# Changing an antibody against a DUF1508 protein, one residue at a time

The surface covered by this antibody centered on a short helix of the target, a DUF1508 domain-containing protein from Alphaproteobacteria. It also took in nearby loops and the target's C-terminal end.

Target sequence: MALIDMKEKANESDAYRFRMLGNGVPVIVVVSRAAAQIAGGFHNNRAHFATLADAKHSKGDLEQKGSVLIDAADL

Starting antibody Fv, heavy and light variable domains: VH: QVQLVQSGAEVKKPGSSVKVSCKASGGSLSKYAISWVRQAPGQGLEWMGGIATKSGMTNYAQKFQGRVTITADESTSTAYMELSSLRSEDTAVYYCARLSNYDPKLDFWGQGTLVTVSS VL: DIQMTQSPSSLSASVGDRVTITCRASQSISKYLNWYQQKPGKAPKLLIYAASNLGSGVPSRFSGSGSGTDFTLTISSLQPEDFATYYCQQDYSNPLTFGQGTKVEIK

The predicted pose of the binder on its target:
Amino acid sequence: MALIDMKEKANESDAYRFRMLGNGVPVIVVVSRAAAQIAGGFHNNRAHFATLADAKHSKGDLEQKGSVLIDAADL
Amino acid sequence: QVQLVQSGAEVKKPGSSVKVSCKASGGSLSKYAISWVRQAPGQGLEWMGGIATKSGMTNYAQKFQGRVTITADESTSTAYMELSSLRSEDTAVYYCARLSNYDPKLDFWGQGTLVTVSS
Amino acid sequence: DIQMTQSPSSLSASVGDRVTITCRASQSISKYLNWYQQKPGKAPKLLIYAASNLGSGVPSRFSGSGSGTDFTLTISSLQPEDFATYYCQQDYSNPLTFGQGTKVEIK
């Protein structure tokens, strides 16, 4: 089922990290700084990154700990 | 070993356009973003824009907005940069460079394409 | 746009010298600064990313430091192949911007 962005302030240490919610379960989305750069900024493109994360999550395309990575190759 | 190979040097008249190609050899362009950077003779480096080659999503420096068009053809592993309404100050070496996927660094560069704009 | 200013614009040095090049950003860019080496007629080559991380295949005599607005590239013992122009570049925000370059020449 589709993930919903919780719209929390992202953690911006070495990437942009925010939570999305799927059937009451949090999923961590990680957007690389390279993805943000080529897209023209994280904040202006957060909805697009959330859409990509939902698509990857639905396919089971997950990192080892269950997070969804969006890097420049995903765009 | 992946290489970015660019098209050859060009001589153009003011007011015309130029289209420079950048082909990935030994690998696929579809896993990478490509940035374009130019260098006028004896000058520094200037970022022009880039493209996410899978989707064709582009991002242009405001200075070039309206004159630059960056495209990619995934089937031929080739990116293109077209600059229109050329002026003499557009004389430069034009580079394509791969943006790495996680950190936004330019880790592989094409050999450069000299574009000379003169009347 | 974030302006990047390098110092010095040029320097002369001998093989074996310790060389230090500085780069100042017009506003804080955290650690998001890269260094490139460019030899005449060649494309730039990535040396350092995120202020202090060595690029692939880069000799350990190259090091980078700094955060915020002030950054340094150091070559601990200059080698003949290190005579080149060095550029800093911020990737904190678009548009990506480069310093004006520092030319390192044989003394």
């Amino acid at each position: 089922m589709a993930l919903i962005d919780m719209k929390e302030k992202a953690n911006e240490s070495d990437a942009y990290r925010f939570r999305m919610l799927g059937n009451g379960v949090p999923v961590i989305v990680v957007v690389s700084r390279a993805a943000a750069q080529i897209a023209g900024g994280f904040h202006n493109n957060r909805a697009h990154f959330a859409t990509l994360a939902d698509a990857k999550h639905s396919k089971g395309d997950l990192e080892q700990k269950g997070s969804v990575l969006i890097d420049a190759a995903d765009l | 070993q992946v290489q970015l190979v660019q098209s050859g040097a060009e001589v153009k008249k003011p007011g015309s356009s130029v289209k420079v190609s950048c082909k990935a050899s030994g690998g696929s362009l579809s896993k990478y973003a490509i940035s374009w950077v130019r260098q006028a003779p004896g000058q520094g480096l200037e970022w022009m824009g880039g493209i996410a080659t899978k989707s064709g999503m582009t991002n242009y420096a405001q200075k070039f907005q309206g004159r630059v068009t960056i495209t990619a053809d995934e089937s031929t592993s080739t990116a293109y940069m077209e600059l229109s309404s050329l002026r003499s100050e557009d004389t430069a070496v034009y580079y394509c460079a791969r943006l790495s996927n996680y950190d936004p660094k330019l880790d592989f560069w094409g050999q450069g394409t000299l574009v000379t704009v003169s009347s | 746009d974030i302006q990047m200013t390098q110092s010095p614009s040029s320097l002369s040095a001998s093989v074996g010298d310790r060389v230090t090049i500085t780069c100042r950003a017009s506003q804080s860019i955290s650690k998001y600064l890269n260094w490139y080496q460019q030899k005449p007629g060649k494309a730039p080559k990535l040396l350092i990313y995120a202020a202090s991380n060595l690029g692939s295949g880069v000799p350990s005599r190259f090091s980078g430091s700094g955060s915020g607005t002030d950054f340094t590239l150091t070559i601990s013992s200059l080698q003949p192949e290190d005579f080149a122009t060095y550029y800093c570049q911020q990737d904190y925000s678009n548009p990506l911007t480069f310093g004006q370059g520092t030319k390192v020449e044989i003394k």

All structures and outcomes here were computed by a prediction model, and none was measured. Each trial made one change to the incumbent, the best design up to that point, and was compared with it. Numbering is sequential along each chain, and antibody residues are marked heavy or light.

## Trial 1: heavy G50L

Heavy Gly50, in CDR-H2, only grazed target Ile38. With leucine there, the design ranked worse, and the change was dropped.

The leucine did pack against Ile38, but heavy Ala52 lost its contact with that residue, and heavy Asn59 lost a hydrogen bond to the backbone of target Gln37. The added bulk probably displaced neighbors that already fitted.

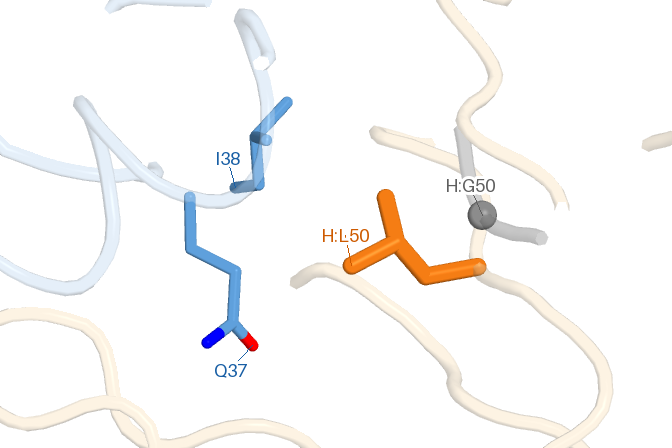
Heavy G50L near target Gln37 and Ile38, with the old residue in gray, the new side chain in orange and target residues in blue. These views use one predicted model apiece and draw its polar contacts as dashes; the discussion ignores those that don't recur across predictions.

## Trial 2: heavy S55L

Heavy Ser55, in CDR-H2, hydrogen-bonded to the backbone of target Leu75 through both its backbone and its side chain. The leucine variant ranked better and became the incumbent.

Leucine kept the backbone bond and traded the hydroxyl's bond for packing against Leu75. Heavy Gly56 gained a backbone bond to Leu75, heavy Met57 packed against it too, and heavy Lys54 met target Asp74. A nonpolar partner probably suited the target's terminal leucine better than a small polar one.

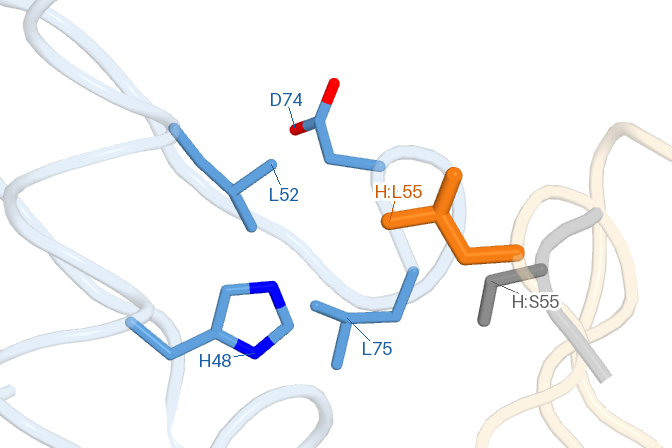
Heavy S55L with target His48, Leu52, Asp74 and Leu75.

## Trial 3: light D91S

Light Asp91, in CDR-L3, formed a salt bridge with target Arg33 and hydrogen-bonded to it through its own backbone. Serine ranked worse and was not kept.

It made no lasting contact with the target, and heavy Asn101 also lost backbone bonds to target Ser32 and Ala72. Removing the negative charge that paired with Arg33 was the likely cause.

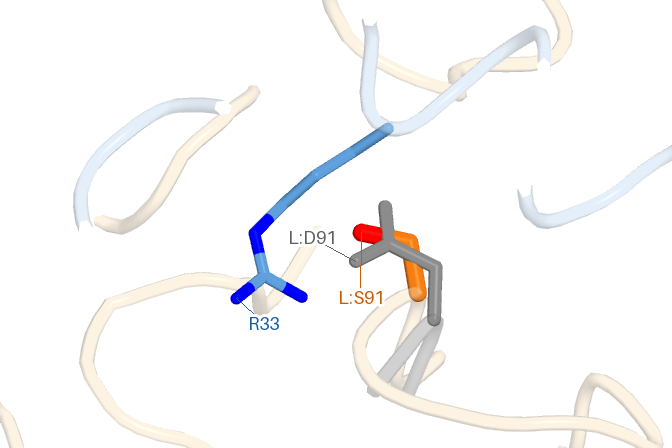
Light D91S beside target Arg33.

## Trial 4: heavy G56P

Heavy Gly56, in CDR-H2, shared a backbone hydrogen bond with target Leu75. Proline left the ranking about level, so the incumbent stayed.

Proline has no backbone NH to donate, and it only brushed Leu75. Heavy Lys54 gained packing against Leu75 and heavy Leu55 against target Leu52, which may have offset the lost bond.

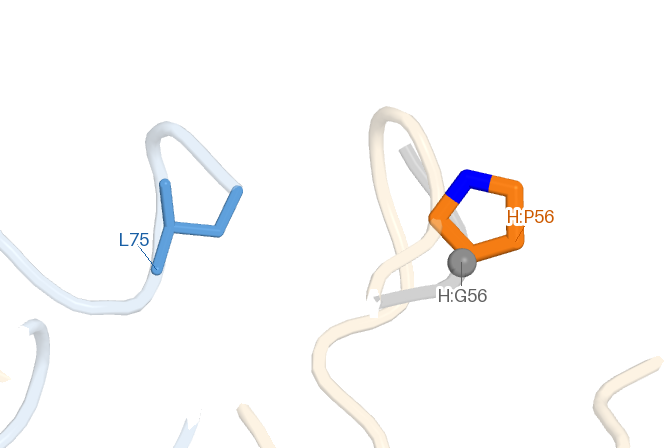
Heavy G56P beside target Leu75.

## Trial 5: heavy I51L

Heavy Ile51, in CDR-H2, had only marginal contact with target Ile38. The leucine version ranked about the same and was set aside.

Its contact was just as faint. Exchanging similar nonpolar side chains apparently mattered little at a position so loosely involved.

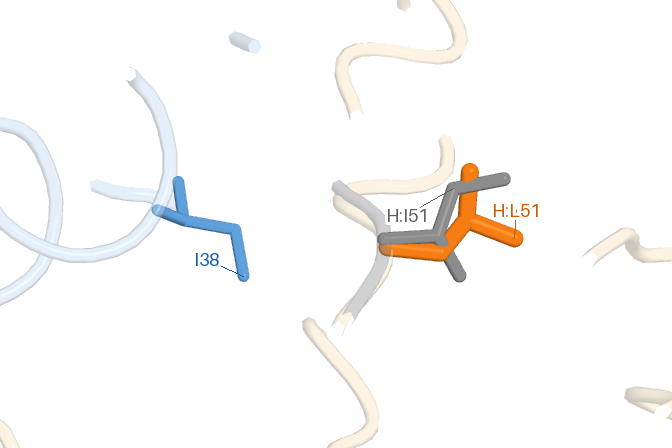
Heavy I51L near target Ile38.

## Trial 6: heavy G56Q

Glutamine was tried in place of heavy Gly56, with its backbone bond to target Leu75. The ranking hardly moved, and glycine remained.

As with proline, the bond disappeared, the new residue merely skimmed Leu75, and heavy Leu55 reached target Leu52. These very different replacements together suggested that the bond was dispensable.

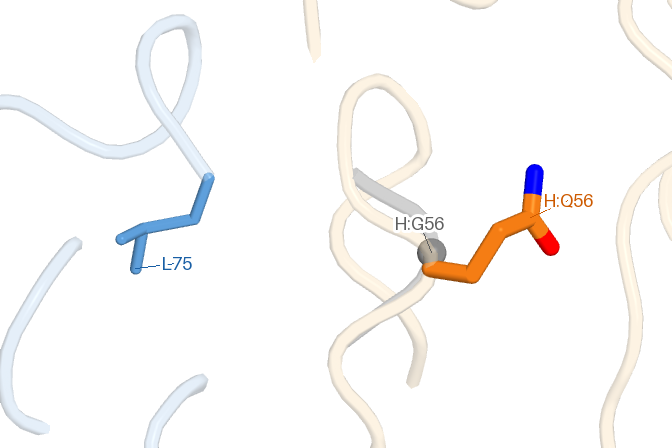
Heavy G56Q beside target Leu75.

## Trial 7: light Y32I

Light Tyr32, in CDR-L1, lay against target Arg33 and hydrogen-bonded to the backbone of target Ser13. Isoleucine ranked worse, and the incumbent held.

The contact with Arg33 survived, but isoleucine could not supply the hydrogen bond. Heavy Asn101 also lost its backbone bonds to target Ser32 and Ala72, although its side chain found the Ala72 backbone and heavy Tyr102 bonded to target Asp14. A short, branched, nonpolar residue may have fitted this polar edge poorly.

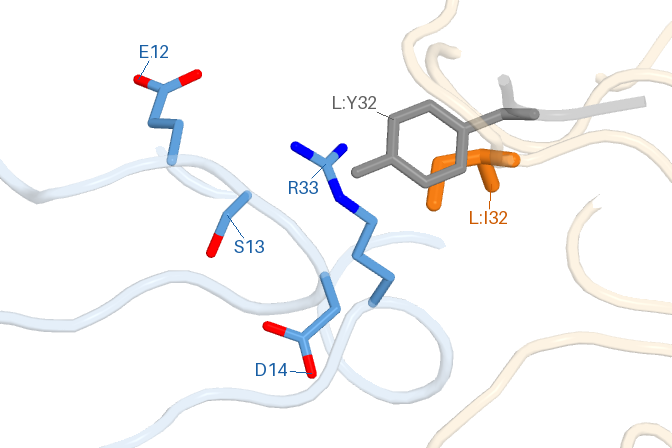
Light Y32I with target Glu12, Ser13, Asp14 and Arg33.

## Trial 8: heavy S100T

Heavy Ser100, in CDR-H3, scarcely reached target Ala34. Threonine made no real difference to the ranking and was not adopted.

It stayed equally remote from Ala34, so its extra methyl group probably had little to pack against. Small gains elsewhere, including light Asn94 packing against target Gln37, brought no benefit.

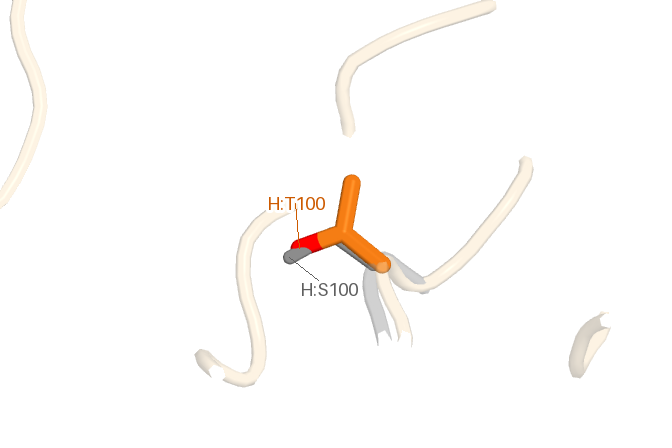
Heavy S100T, with no target residue close enough to be drawn.

## Trial 9: heavy M57Q

Heavy Met57, in CDR-H2, rested against target Ala39, His48 and Leu75. With glutamine the design ranked about level, and methionine stayed.

Glutamine, similar in length, kept the packing against Ala39 and Leu75. It lost His48 but gained a backbone bond to Leu75, in what looked like an even trade.

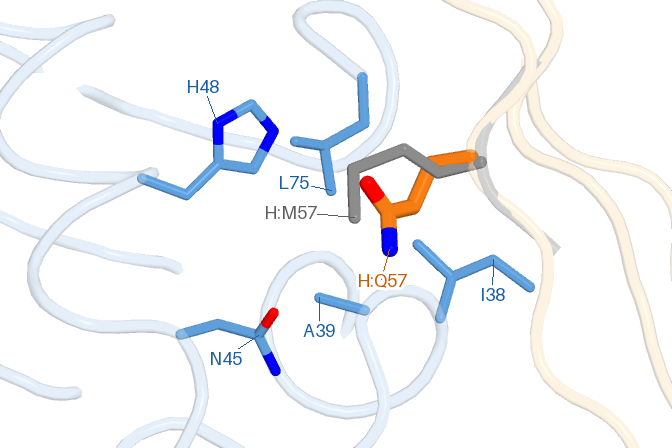
Heavy M57Q with target Ile38, Ala39, Asn45, His48 and Leu75.

## Trial 10: heavy S30R

Heavy Ser30, in CDR-H1, sat at the fringe of the interface, just brushing target Ala73. Arginine left the ranking essentially unchanged and was not carried forward.

Despite its length and charge, it found no new partner, presumably because the position lay too far from the target.

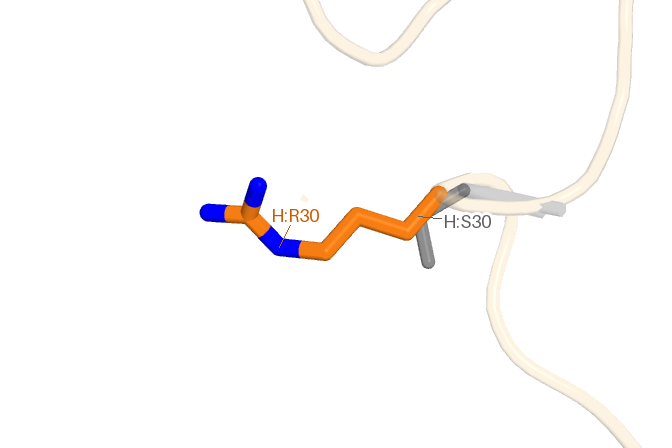
Heavy S30R, with no target residue near enough to appear.

## Trial 11: light Y32R

Arginine replaced light Tyr32, which touched target Arg33 and bonded to the backbone of target Ser13. This design ranked better and took over as the incumbent, carrying heavy S55L with it.

The direct contacts did not explain the gain. Arginine still lay against Arg33, bringing like charges together, and both the Ser13 bond and light Asp91's backbone bond to Arg33 were lost. Heavy Tyr102, however, gained hydrogen bonds to target Asp14 and Arg17.

The Asp14 bond had also appeared with isoleucine, so it was not sufficient alone. Unlike isoleucine, arginine preserved the backbone bonds of heavy Asn101, and its charge may have suited nearby target Glu12 and Asp14, though no salt bridge was seen.

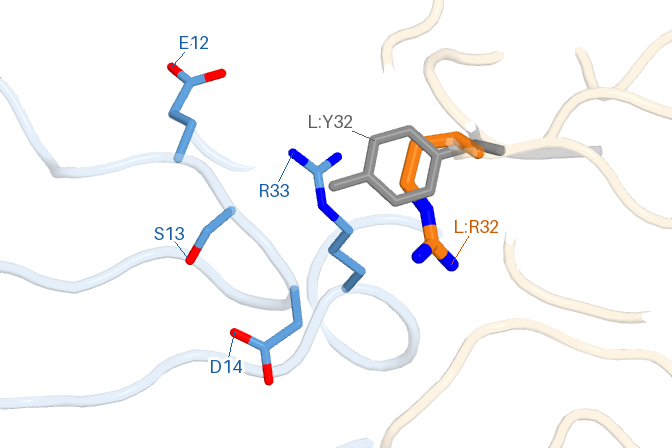
Light Y32R with target Glu12, Ser13, Asp14 and Arg33.

## Trial 12: heavy A52V

Heavy Ala52, in CDR-H2, nestled against target Ile38 and Leu75. Valine ranked far worse and was discarded.

The antibody could no longer be placed reliably on the target, so there were no new contacts to interpret. A branched side chain may simply have been too large for the space.

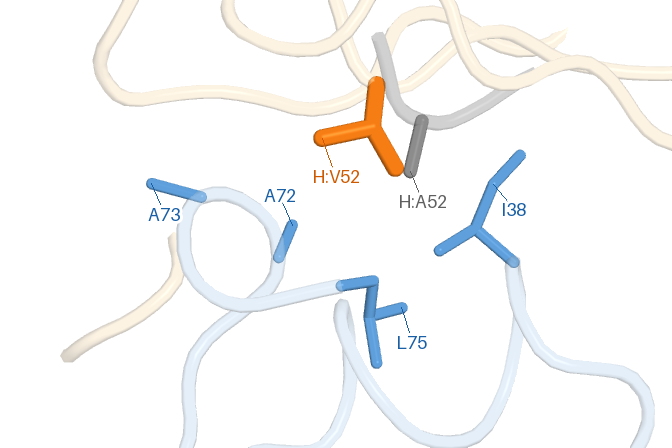
Heavy A52V with target Ile38, Ala72, Ala73 and Leu75.

## Trial 13: light L96V

Light Leu96, in CDR-L3, lay against target Gln37. Shortening it to valine gave a design that ranked far worse, and leucine was retained.

Valine still touched Gln37, but the antibody shifted on the target. CDR-H2 made new contacts along target Ala72 to Asp74, while heavy Leu55 and Gly56 lost their backbone bonds to Leu75. Leucine's reach probably helped set the position of the whole antibody.

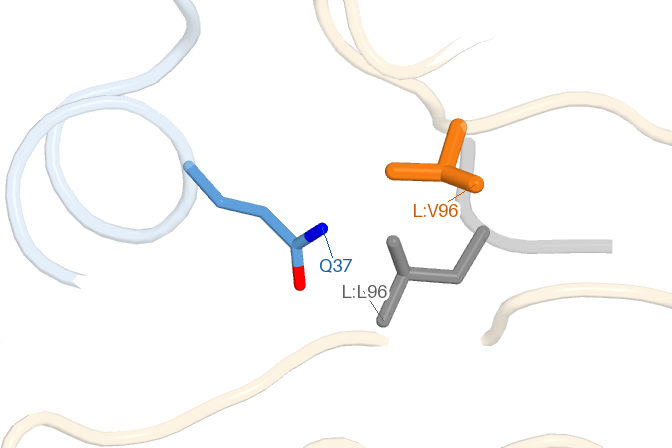
Light L96V beside target Gln37.

## Trial 14: light Y92V

Light Tyr92, in CDR-L3, made only glancing contact with target Arg33. Valine ranked about the same, leaving the incumbent in place.

It was similarly peripheral, suggesting that the ring had contributed little. Heavy Asn59 lost its bond to the backbone of target Gln37 without evident cost.

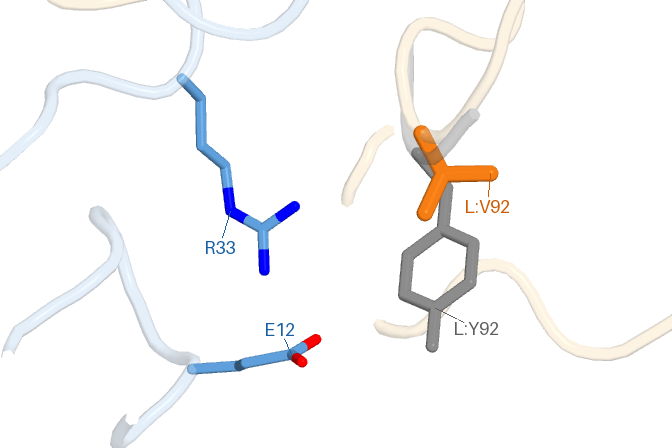
Light Y92V near target Glu12 and Arg33.

## Trial 15: heavy L99Y

Heavy Leu99, in CDR-H3, packed against Ala34 and Ile38 on the target's helix. The tyrosine variant ranked far worse and was rejected.

Tyrosine contacted target Gln37 instead, and heavy Asn101 lost its backbone bonds to target Ser32 and Ala72. The larger, rigid ring probably could not fit the nonpolar spot that leucine had filled, and disturbed the rest of the loop.

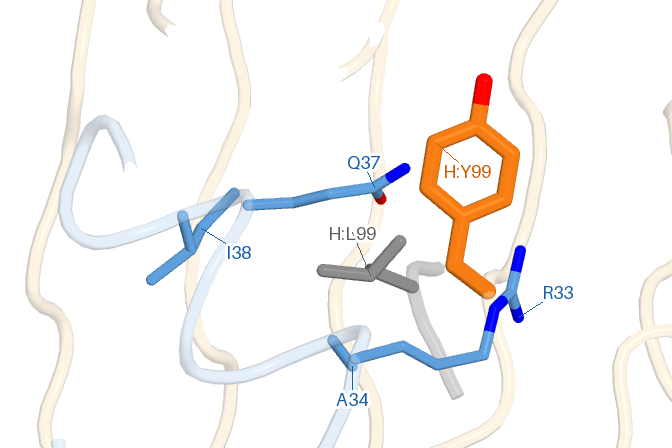
Heavy L99Y with target Arg33, Ala34, Gln37 and Ile38.

## Trial 16: light Y92L

Leucine was tried for light Tyr92, at the edge of target Arg33. No clear change in ranking followed, and tyrosine stayed.

Like valine, leucine hardly reached Arg33, and heavy Asn59 again lost its bond to target Gln37. The position appeared not to need an aromatic ring.

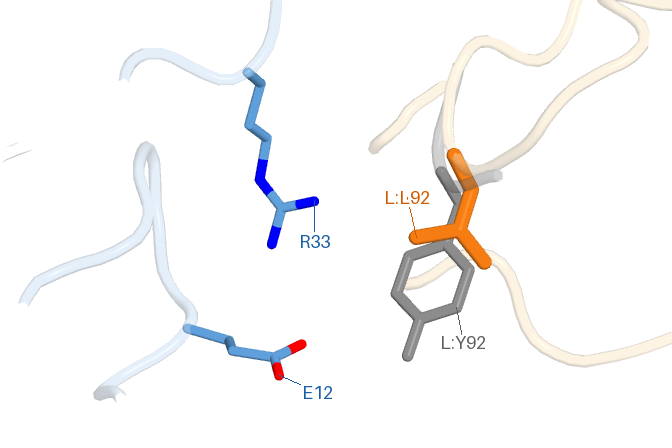
Light Y92L near target Glu12 and Arg33.

## Trial 17: heavy A52S

Serine replaced heavy Ala52, which touched target Ile38 and Leu75. The design ranked about level with the incumbent and did not replace it.

Serine kept both contacts and added a hydrogen bond to the Leu75 backbone, while heavy Gly56 lost its own. Set beside valine, this suggested that small size mattered more here than polarity.

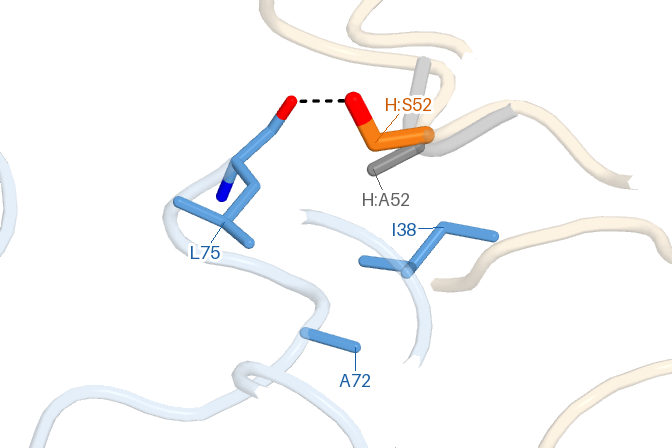
Heavy A52S with target Ile38, Ala72 and Leu75.

## Trial 18: heavy A33F

Heavy Ala33, in CDR-H1, sat against target Ile38. With phenylalanine the design ranked far worse, so alanine was kept.

The ring lost Ile38 and lay against target Ala72 and Ala73, while heavy Asn101 lost its packing against Ala73 and heavy Gly56 its bond to target Leu75. There was probably no room for a ring beside Ile38.

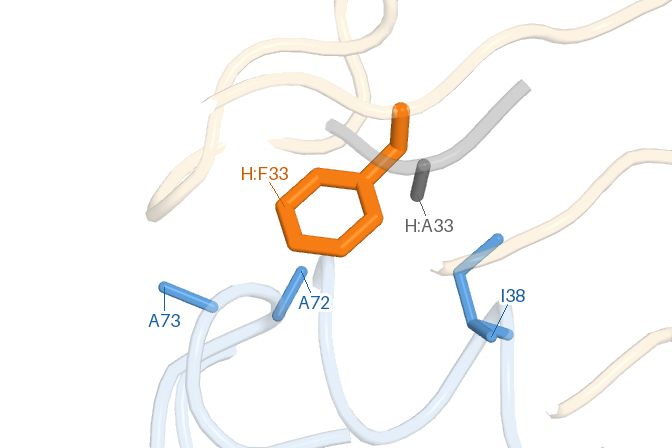
Heavy A33F with target Ile38, Ala72 and Ala73.

## The resulting design

The best design was the one from trial 11, combining heavy S55L and light Y32R. It ranked far better than the starting antibody, and its interface was predicted with confidence.

Final sequences: VH: QVQLVQSGAEVKKPGSSVKVSCKASGGSLSKYAISWVRQAPGQGLEWMGGIATKLGMTNYAQKFQGRVTITADESTSTAYMELSSLRSEDTAVYYCARLSNYDPKLDFWGQGTLVTVSS VL: DIQMTQSPSSLSASVGDRVTITCRASQSISKRLNWYQQKPGKAPKLLIYAASNLGSGVPSRFSGSGSGTDFTLTISSLQPEDFATYYCQQDYSNPLTFGQGTKVEIK

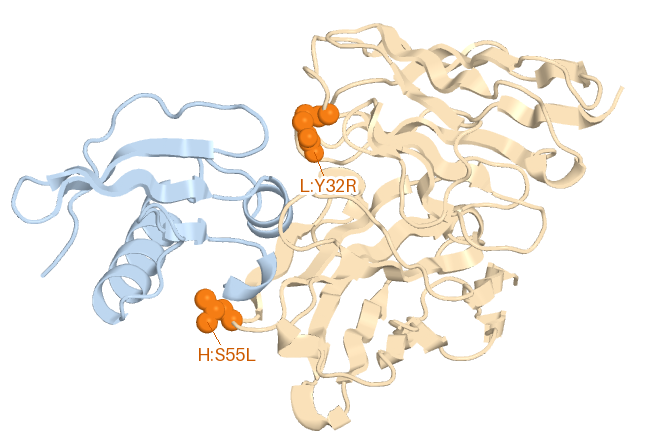
The whole final complex, with the target in pale blue, the antibody in pale orange and the side chains that differ from the start as orange spheres.

## What the predictions favored against this target

On the target's helix, the predictions favored a close fit. Target Ala34 and Ile38 were best met by leucine at heavy 99, with small residues around Ile38: alanine at heavy 33, glycine at heavy 50, and alanine or serine at heavy 52. Target Gln37 called for the full length of light Leu96, and target Arg33 for the negative charge of light Asp91.

At the target's C-terminus, leucine at heavy 55 was preferred to serine against Leu75. At light 32, arginine was preferred to tyrosine and isoleucine fared worst, for reasons that remained uncertain. Heavy Asn101 and Tyr102 were never changed, but they hydrogen-bonded to target Ser32 through Ala34 and to Ala72, and several designs that ranked worse had lost Asn101's backbone bonds.

Heavy 30, 51, 56, 57 and 100 and light 92 tolerated the changes tried without gaining from them. The predictions argued against adding bulk around target Ile38, shortening light Leu96, or removing the acidic partner of target Arg33.